A binder for this site on corrinoid adenosyltransferase had to reconcile two kinds of chemistry. Helices and adjoining loops presented nonpolar groups that could be buried, interspersed with charged and hydroxyl groups that would need new partners if they lost their water.

Target sequence: MKIYTKTGDAGETSLFGKIRVSKADARVDAYGEVDELNTCLGVVRSLVVDLDLSQLLETIQRDLFALGARLADPSSKIADRVSKAVITNVHVERLEQQIDRLEMEVPALTRFILPGGSQAGAMLHLARTVCRRAERRVIGLGAEAVEPILVVYLNRLSDLLFVMARTANHRAAAPELEW

Starting binder, a 65-residue minibinder: FAELLALLRALLERPQNGIFSFKDIYEFNKAADELDENEDDMSDDDKAEKDRLIDDYADAVFGGV

Folding the sequences together gives this model.
């Protein structure tokens, strides 16, 4: 049996009543953005020299794999079989603890800054904006189609990536240009 | 049903030399949903194989990570 042999079982669904959905599927877009974000963090890891930032990025990348897997497994056929495939408030609290820690290293901002700086700092700012795009796509699935904690995680992660970019620039003595 | 089980087996084997993609996970989820929607028509052997394949896939994707 071919997977696509099922046609519109309700008469009008024949055009799209196949088991597979097109690449324009909103869920495909959402986990695709998480995949891009995770890849972007891999690029950042190749640029950072600080062990604490590198280890934090590894943790975040593992979290993003779990997050993407939750998006890709909406009926929980796979994720319910293993404990590692979860995002909880503990994961969000870890992000918040890192934000607080890293903010202690950088001066308070009194003006908007232009995103950029060192290679790692600039790429972290890019990752921040990719993270915000991923969040929008996950929100676009609808509140009933996604666990709310996934949105909270992505929202907090963009804040962490901002602070990480500032910290990377500060440690590299790369100036942060003001608007 | 045999084609859906063959798809699950193929997805389990596809990433032997690489990492699982979210696309593969989503395809696996959809095929597993289809099998569950038709569970009443499945033999006991097919049901057991489905459950085994799901467990093996979950272990391959998440259990060692």
């Amino acid at each position: 049996m071919k997977i696509y042999t099922k046609t519109g079982d309700a008469g009008e669904t024949s055009l799209f009543g196949k088991i597979r959905v097109s690449k324009a599927d909103a869920r495909v877009d959402a986990y695709g953005e998480v995949d891009e974000l995770n890849t972007c963090l891999g690029v950042v890891r190749s640029l950072v020299v600080d062990l604490d930032l590198s280890q934090l990025l590894e943790t975040i990348q593992r979290d993003l794999f779990a997050l993407g897997a939750r998006l890709a497994d909406p009926s929980s056929k796979i994720a319910d079989r293993v404990s590692k495939a979860v995002i909880t408030n503990v994961h969000v609290e870890r992000l918040e603890q890192q934000i607080d820690r890293l903010e202690m290293e950088v001066p308070a901002l009194t003006r908007f800054i232009l995103p950029g700086g060192s290679q790692a700092g600039a790429m972290l700012h890019l990752a921040r904006t990719v993270c915000r795009r991923a969040e929008r796509r996950v929100i676009g699935l609808g509140a009933e189609a996604v666990e709310p904690i996934l949105v909270v995680y992505l929202n907090r992660l963009s804040d962490l990536l901002f602070v990480m970019a500032r910290t990377a620039n500060h440690r590299a003595a790369a100036p942060e240009l003001e608007w | 049903f045999a084609e859906l089980l063959a798809l699950l087996r193929a997805l389990l084997e596809r990433p032997q030399n690489g990492i699982f993609s979210f696309k593969d996970i989503y395809e696996f989820n959809k095929a597993a949903d289809e099998l569950d929607e038709n569970e009443d028509d499945m033999s006991d052997d097919d049901k057991a194989e489905k459950d085994r394949l799901i467990d093996d896939y979950a272990d391959a994707v998440f259990g060692g990570v």

All structures and binding changes described here were computed, and none was observed experimentally. Each trial mutated the working design, meaning the best binder so far. Mutations always refer to the binder.

## Trial 1: K30Y/D36Q

In the binder's second helix, K30 rested against target V21, and D36 formed a salt bridge with target K77. K30Y/D36Q was predicted to impair binding. The variant could not be placed reliably on the target. Glutamine's lack of charge offered one explanation, although the bulky tyrosine could also have been responsible.

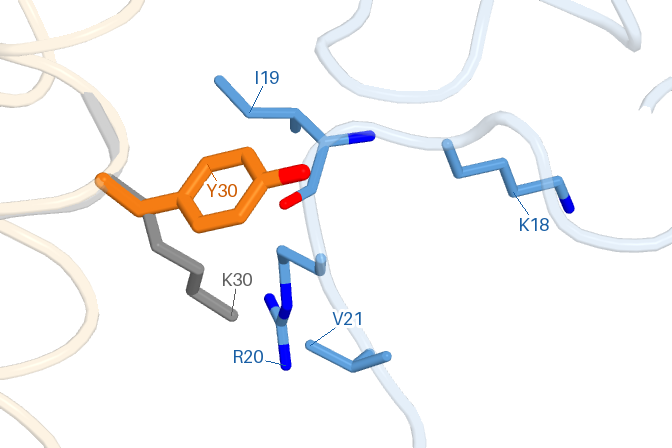
K30Y near target I19, R20 and V21, overlaid on the earlier pose, with the old side chain gray, the new one orange and target residues blue. These views use one predicted model apiece and draw its polar contacts as dashes; only those that persist from model to model count as bonds in the text.

## Trial 2: F22H/V65K

Binder F22, in the second helix, lay against target Y31, D35, F65, G68 and A69, while the terminal V65 hydrogen-bonded through backbone to target K84. F22H/V65K yielded a binder predicted to be looser, with no dependable binding geometry. Polar histidine may have suited the largely nonpolar patch poorly, and the added lysine may have repelled K84.

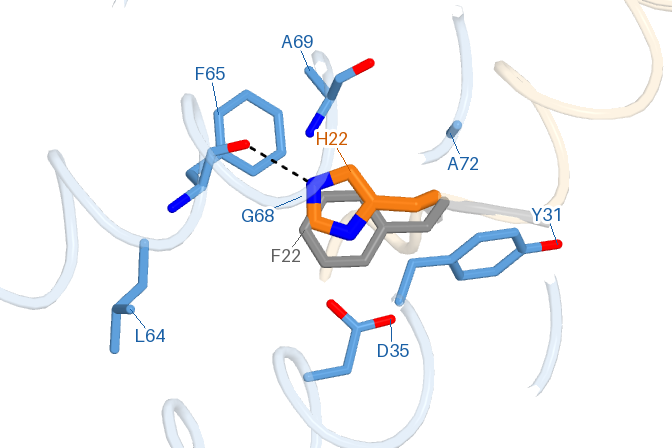
F22H with target Y31, D35, F65, G68 and A69.

## Trial 3: N29D/K30S

Binder N29 hydrogen-bonded to target D73 and S75 and touched P74; K30 touched target V21. N29D/K30S seemed inconsequential for predicted binding and was not retained. The new aspartate hydrogen-bonded to target S75 and the backbone of S75 and K77, but sat near the like-charged D73, so gain and repulsion may have cancelled. Serine made no persistent contact.

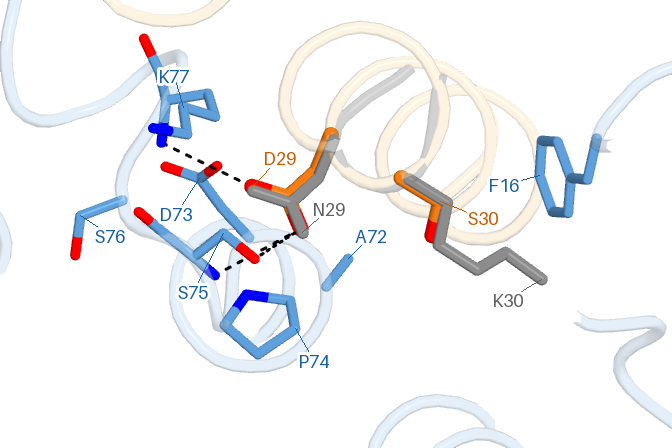
N29D/K30S with target D73, P74, S75 and K77, the old binder overlaid on the new pose.

## Trial 4: Y26L/F62Y

Binder Y26 hydrogen-bonded to target D25 and lay against R27, V28, Y31, A72 and P74. In the third helix, F62 met target F65, A69, I78, V82 and A85. When Y26L/F62Y was modeled, the complex was destabilized and its arrangement became uncertain. Leucine removed a broad ring and its hydroxyl, while tyrosine brought a hydroxyl to a nonpolar surface; either could have been costly.

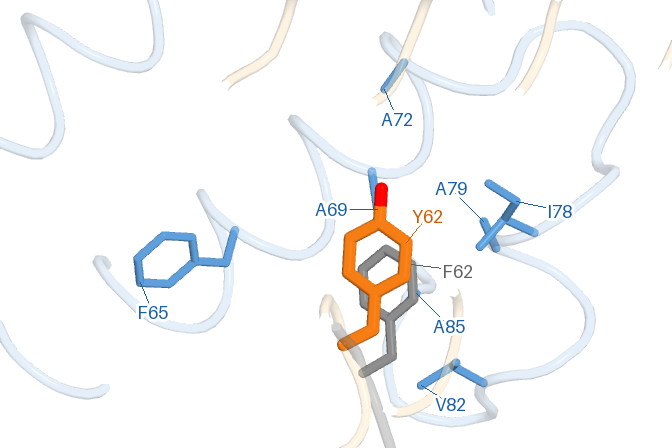
F62Y with target F65, A69, I78, V82 and A85.

## Trial 5: L7P/Y26L/F28Y/A31G

Besides Y26, these mutations replaced binder F28, which touched target I78; A31, which grazed target I19; and L7, which had no lasting contact. L7P/Y26L/F28Y/A31G impaired predicted binding, and no reliable complex emerged. Y26L was shared with the preceding trial, but proline and glycine could also have weakened the first and second helices.

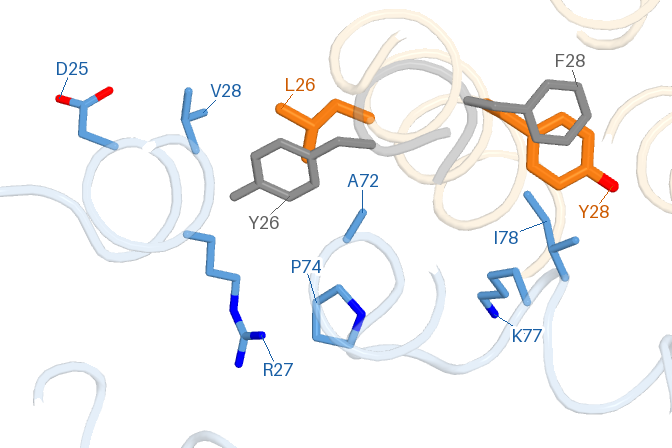
Y26L/F28Y with target D25, R27, V28, P74 and I78.

## Trial 6: I54H/V61A

In the third helix, binder I54 leaned on target R81 and V61 on target F65. Applied to the working design, I54H/V61A gave weaker predicted binding, without a well-defined placement. Both mutations reduced aliphatic surface, which plausibly loosened this helix's fit.

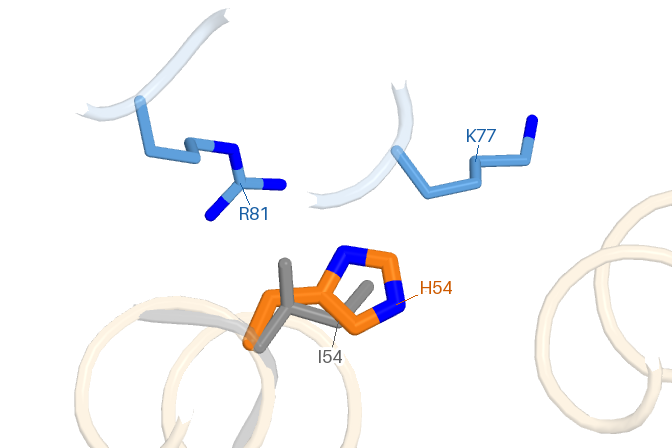
I54H with target K77 and R81, the variant overlaid on the earlier pose.

## Trial 7: D33N/A58G

Binder D33, in the second helix, hydrogen-bonded to target S75 and paired with K77; A58, in the third, touched target I78 and R81. D33N/A58G appeared unfavorable to binding in the model, which settled on no trustworthy orientation. The loss of charge could not be separated from glycine's poorer packing and helix propensity.

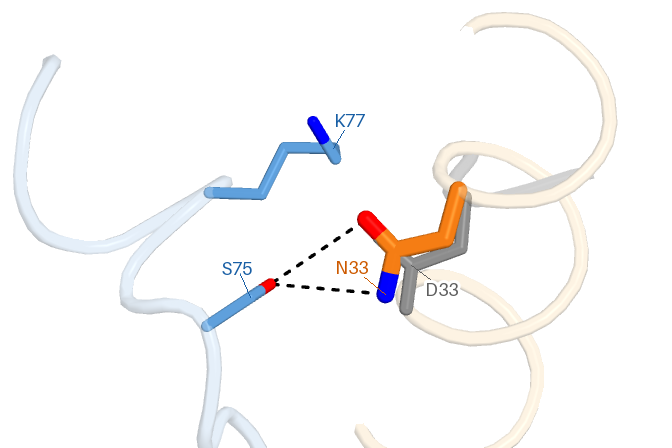
D33N with target S75 and K77.

## Trial 8: N29K/D51N

Binder N29 engaged the target's D73–S75 loop, while D51, in the third helix, only brushed target R81. When N29K/D51N was modeled, the complex was destabilized and the binder's position was left unresolved. Lysine may have been too long for this loop or repelled by target K77, although D51N also removed negative charge near R81.

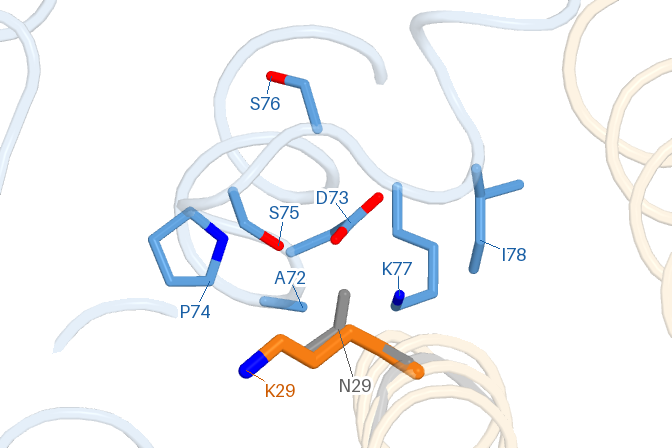
N29K with target D73, P74, S75 and K77.

## Trial 9: L4Y/I54V

Binder L4, in the first helix, scarcely reached target I19, and I54 contacted target R81. L4Y/I54V was a wash for predicted binding and was set aside. Tyrosine now lay against I19 and valine still reached R81, suggesting some latitude in size at both positions.

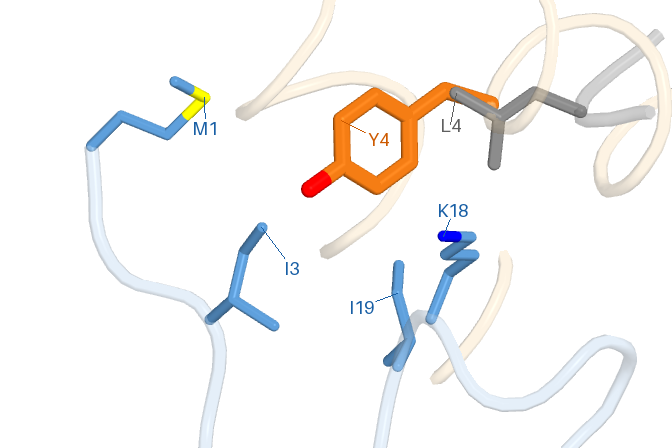
L4Y with target M1, I3, K18 and I19.

## Trial 10: L8M/A32V

Binder L8, in the first helix, had no regular target partner; A32, in the second, touched target K77. L8M/A32V yielded a binder predicted to be tighter and became the working design. Methionine remained out of contact, while valine perhaps covered more of K77's aliphatic stem. Elsewhere, binder R14, I19 and K23 gained contacts with the target's K2 backbone, M1 and T7, respectively, so the benefit may have been indirect.

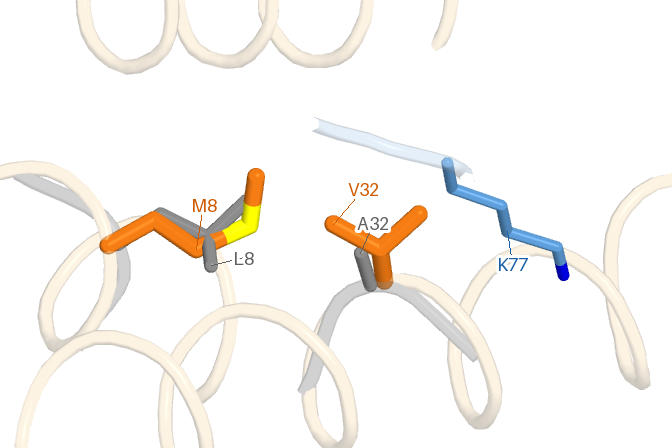
L8M/A32V with target K77, the old binder overlaid on the new pose.

## Trial 11: N29S/I54T

Binder N29 still bonded to target D73 and S75, and I54 still met target R81. N29S/I54T seemed unfavorable to predicted binding. Serine kept D73 but lost S75 and P74, while threonine stayed against R81. The newly gained contacts near the target's N-terminus also disappeared, so the cause need not have been local.

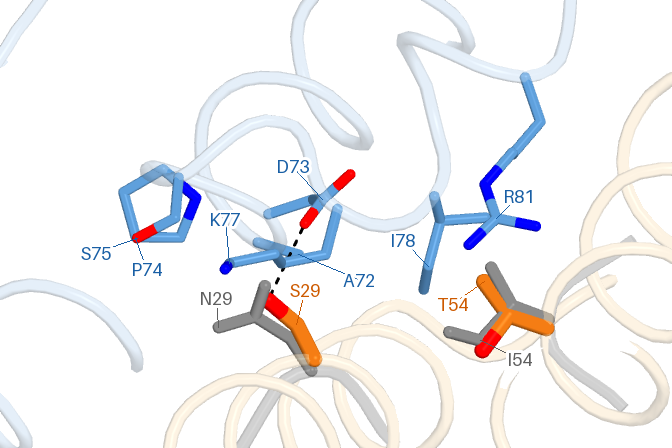
N29S/I54T with target D73, P74, S75 and R81.

## Trial 12: A10F/D33E

Binder A10, in the first helix, had no stable contact, whereas D33 linked target S75 and K77. When A10F/D33E was modeled, the complex was destabilized. Phenylalanine found no partner. Glutamate kept the S75 hydrogen bond but touched K77 without a salt bridge, and binder Y26 and N29 lost target P74. The extra methylene may have misplaced the carboxylate.

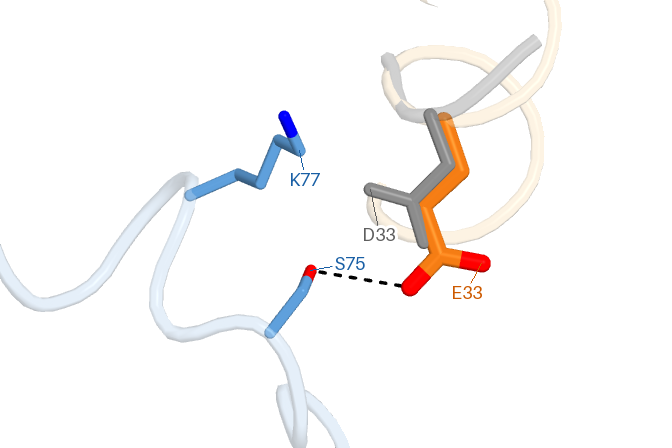
D33E with target S75 and K77.

## Trial 13: I25H/N29S

Binder I25, in the second helix, lay on target A69 and A72, a turn from N29 and its bonds to target D73 and S75. I25H/N29S was predicted to improve binding and was carried forward. Histidine kept both alanines and reached target I78, while serine held only D73; binder Y26 and A58 lost some packing. Since N29S had also appeared in a variant predicted to be weaker, the ring, perhaps accommodated by its smaller neighbor, was a plausible but unisolated cause.

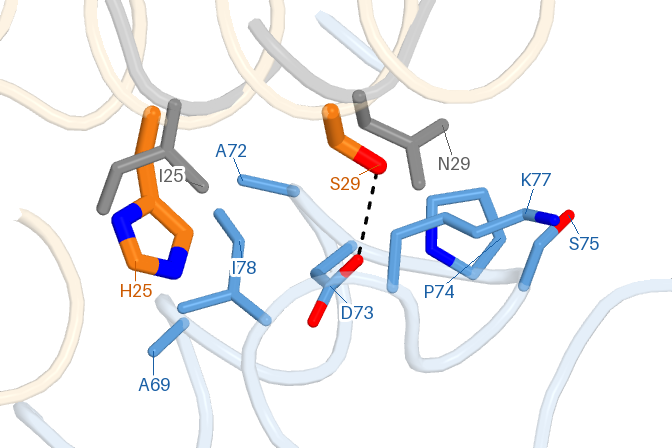
I25H/N29S with target A69, A72, D73 and I78.

## Trial 14: K30L/I54T

Binder K30 contacted target V21, and I54 target R81. K30L/I54T yielded a binder predicted to be equivalent to the working design, which stayed unchanged. Leucine met target L15 instead, and threonine retained R81. Apparently neither position strictly required its original side chain.

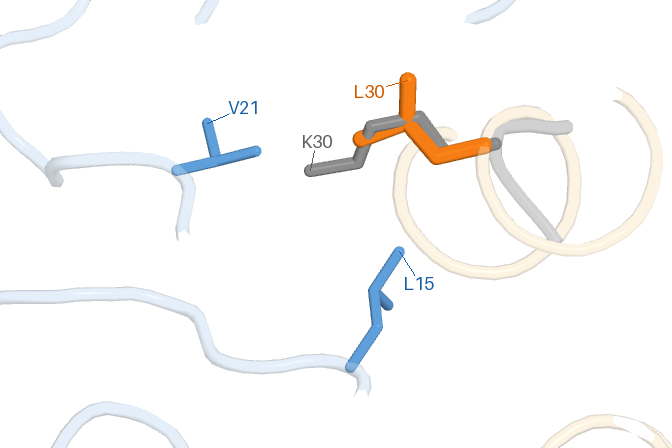
K30L with target L15 and V21.

## Trial 15: H25L/S29Y

Binder H25 covered target A69, A72 and I78, and S29 hydrogen-bonded to target D73. H25L/S29Y appeared strongly unfavorable to predicted binding. Yet leucine kept histidine's partners and added D73, while tyrosine spread along the loop to I78 and bonded to S75. The D73 hydrogen bond vanished, as did binder Y57's contact with I78. Covering a carboxylate without a partner may have outweighed the added packing.

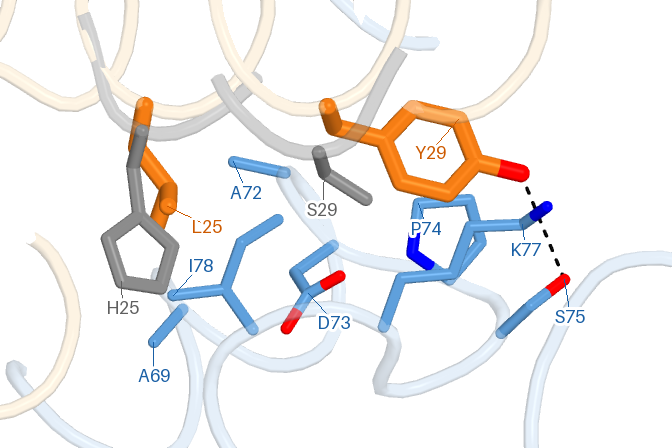
H25L/S29Y with target A69, A72, D73, S75 and I78.

## Trial 16: K23R/H25T/S29K/A58L

Along with H25 and S29, this trial replaced binder K23, hydrogen-bonded to target T7, and A58, now only marginally touching target I78, R81 and V82. On modeling K23R/H25T/S29K/A58L, the complex was greatly destabilized, with no credible placement. Lysine at 29 again accompanied a loss, but removal of the ring at 25 or crowding at 58 could equally have contributed.

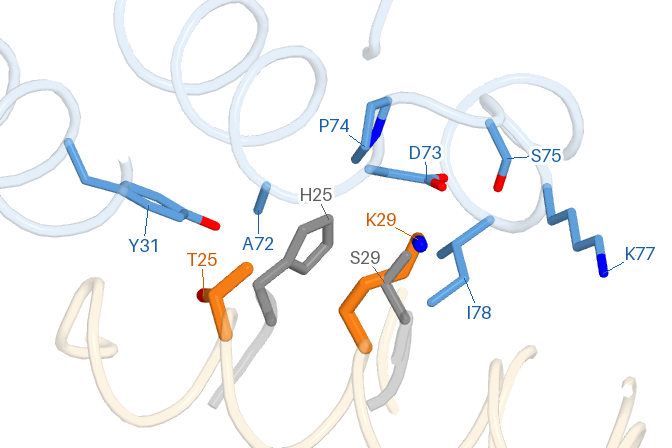
H25T/S29K with target A72, D73, K77 and I78.

## Trial 17: F1G/A10F/K23H/V65M

Binder F1 and A10 lacked consistent contacts, K23 bonded to target T7, and V65 now only skimmed target K84. F1G/A10F/K23H/V65M was predicted to improve binding and became the working design. Glycine stayed out of contact, but F10, partnerless in trial 12, now lay against target L15 and F16. H23 touched target T13 and hydrogen-bonded to Y31. M65 met target F65 and K84, with a backbone hydrogen bond to the latter. Any of these could have helped.

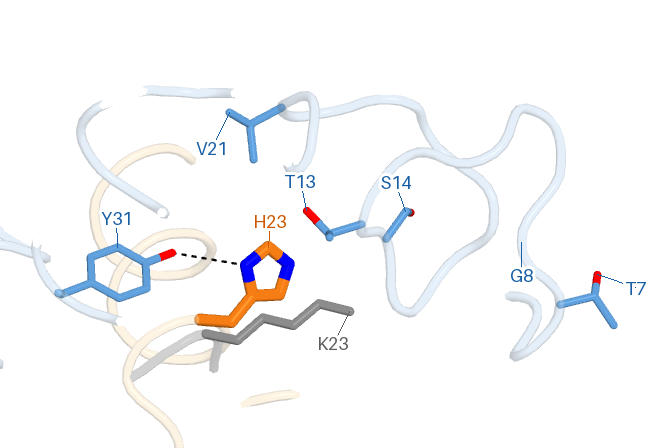
K23H with target T7, T13 and Y31.

## Trial 18: E3G/D33N

Binder E3, in the first helix, made no sustained contact, while D33 bound target S75 and K77. E3G/D33N yielded a binder predicted to be far looser. Glycine made no contact, and asparagine merely touched S75, losing both the hydrogen bond and the salt bridge. Together with trials 7 and 12, this suggested that both charge and length mattered at 33, although glycine may also have weakened the helix.

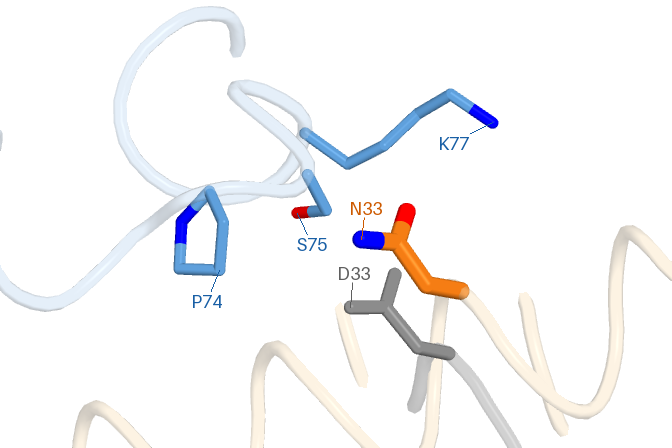
D33N with target P74, S75 and K77.

## The resulting design and the target's preferences

The best design came from trial 17 and carried F1G/L8M/A10F/K23H/I25H/N29S/A32V/V65M. Its interface was modeled with confidence, and it was predicted to bind far better than the starting binder.

Final sequence: GAELLALMRFLLERPQNGIFSFHDHYEFSKAVDELDENEDDMSDDDKAEKDRLIDDYADAVFGGM

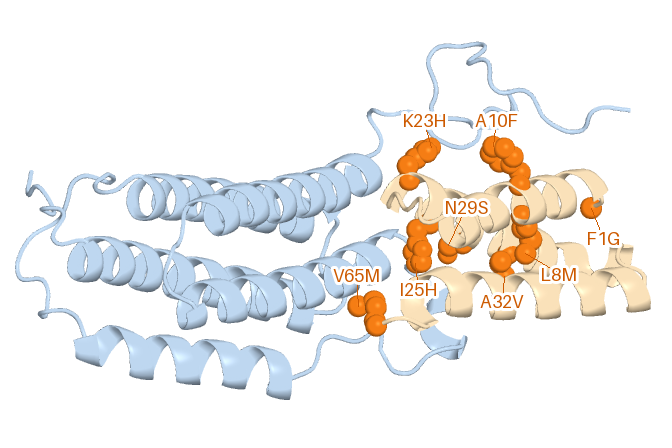
The final complex, with the target pale blue, the binder pale orange and side chains differing from the start shown as orange spheres.

Because mutations always came in groups, individual preferences remained inferences. The predictions favored an aromatic core of binder F22, Y26 and F62 over the target's Y31, F65, A69 and A72, flanked by H25 reaching target I78 and H23 bonding to Y31. At the margins they favored hydrophobic side chains, with binder F10 on target L15 and F16, V32 on K77, and V61 and M65 on F65.

Along the target's D73–K77 loop, they favored a small hydrogen-bonding residue at binder position 29 and aspartate at 33. Further salt bridges joined binder D36 to target K77, binder D51 and D55 to target R81, and binder E27 and E34 to target R20. Positions 30 and 54 tolerated some variation. The predictions argued against shrinking the core aromatics or making them more polar, placing lysine or tyrosine at 29, lengthening or neutralizing D33, and introducing proline or glycine within helices.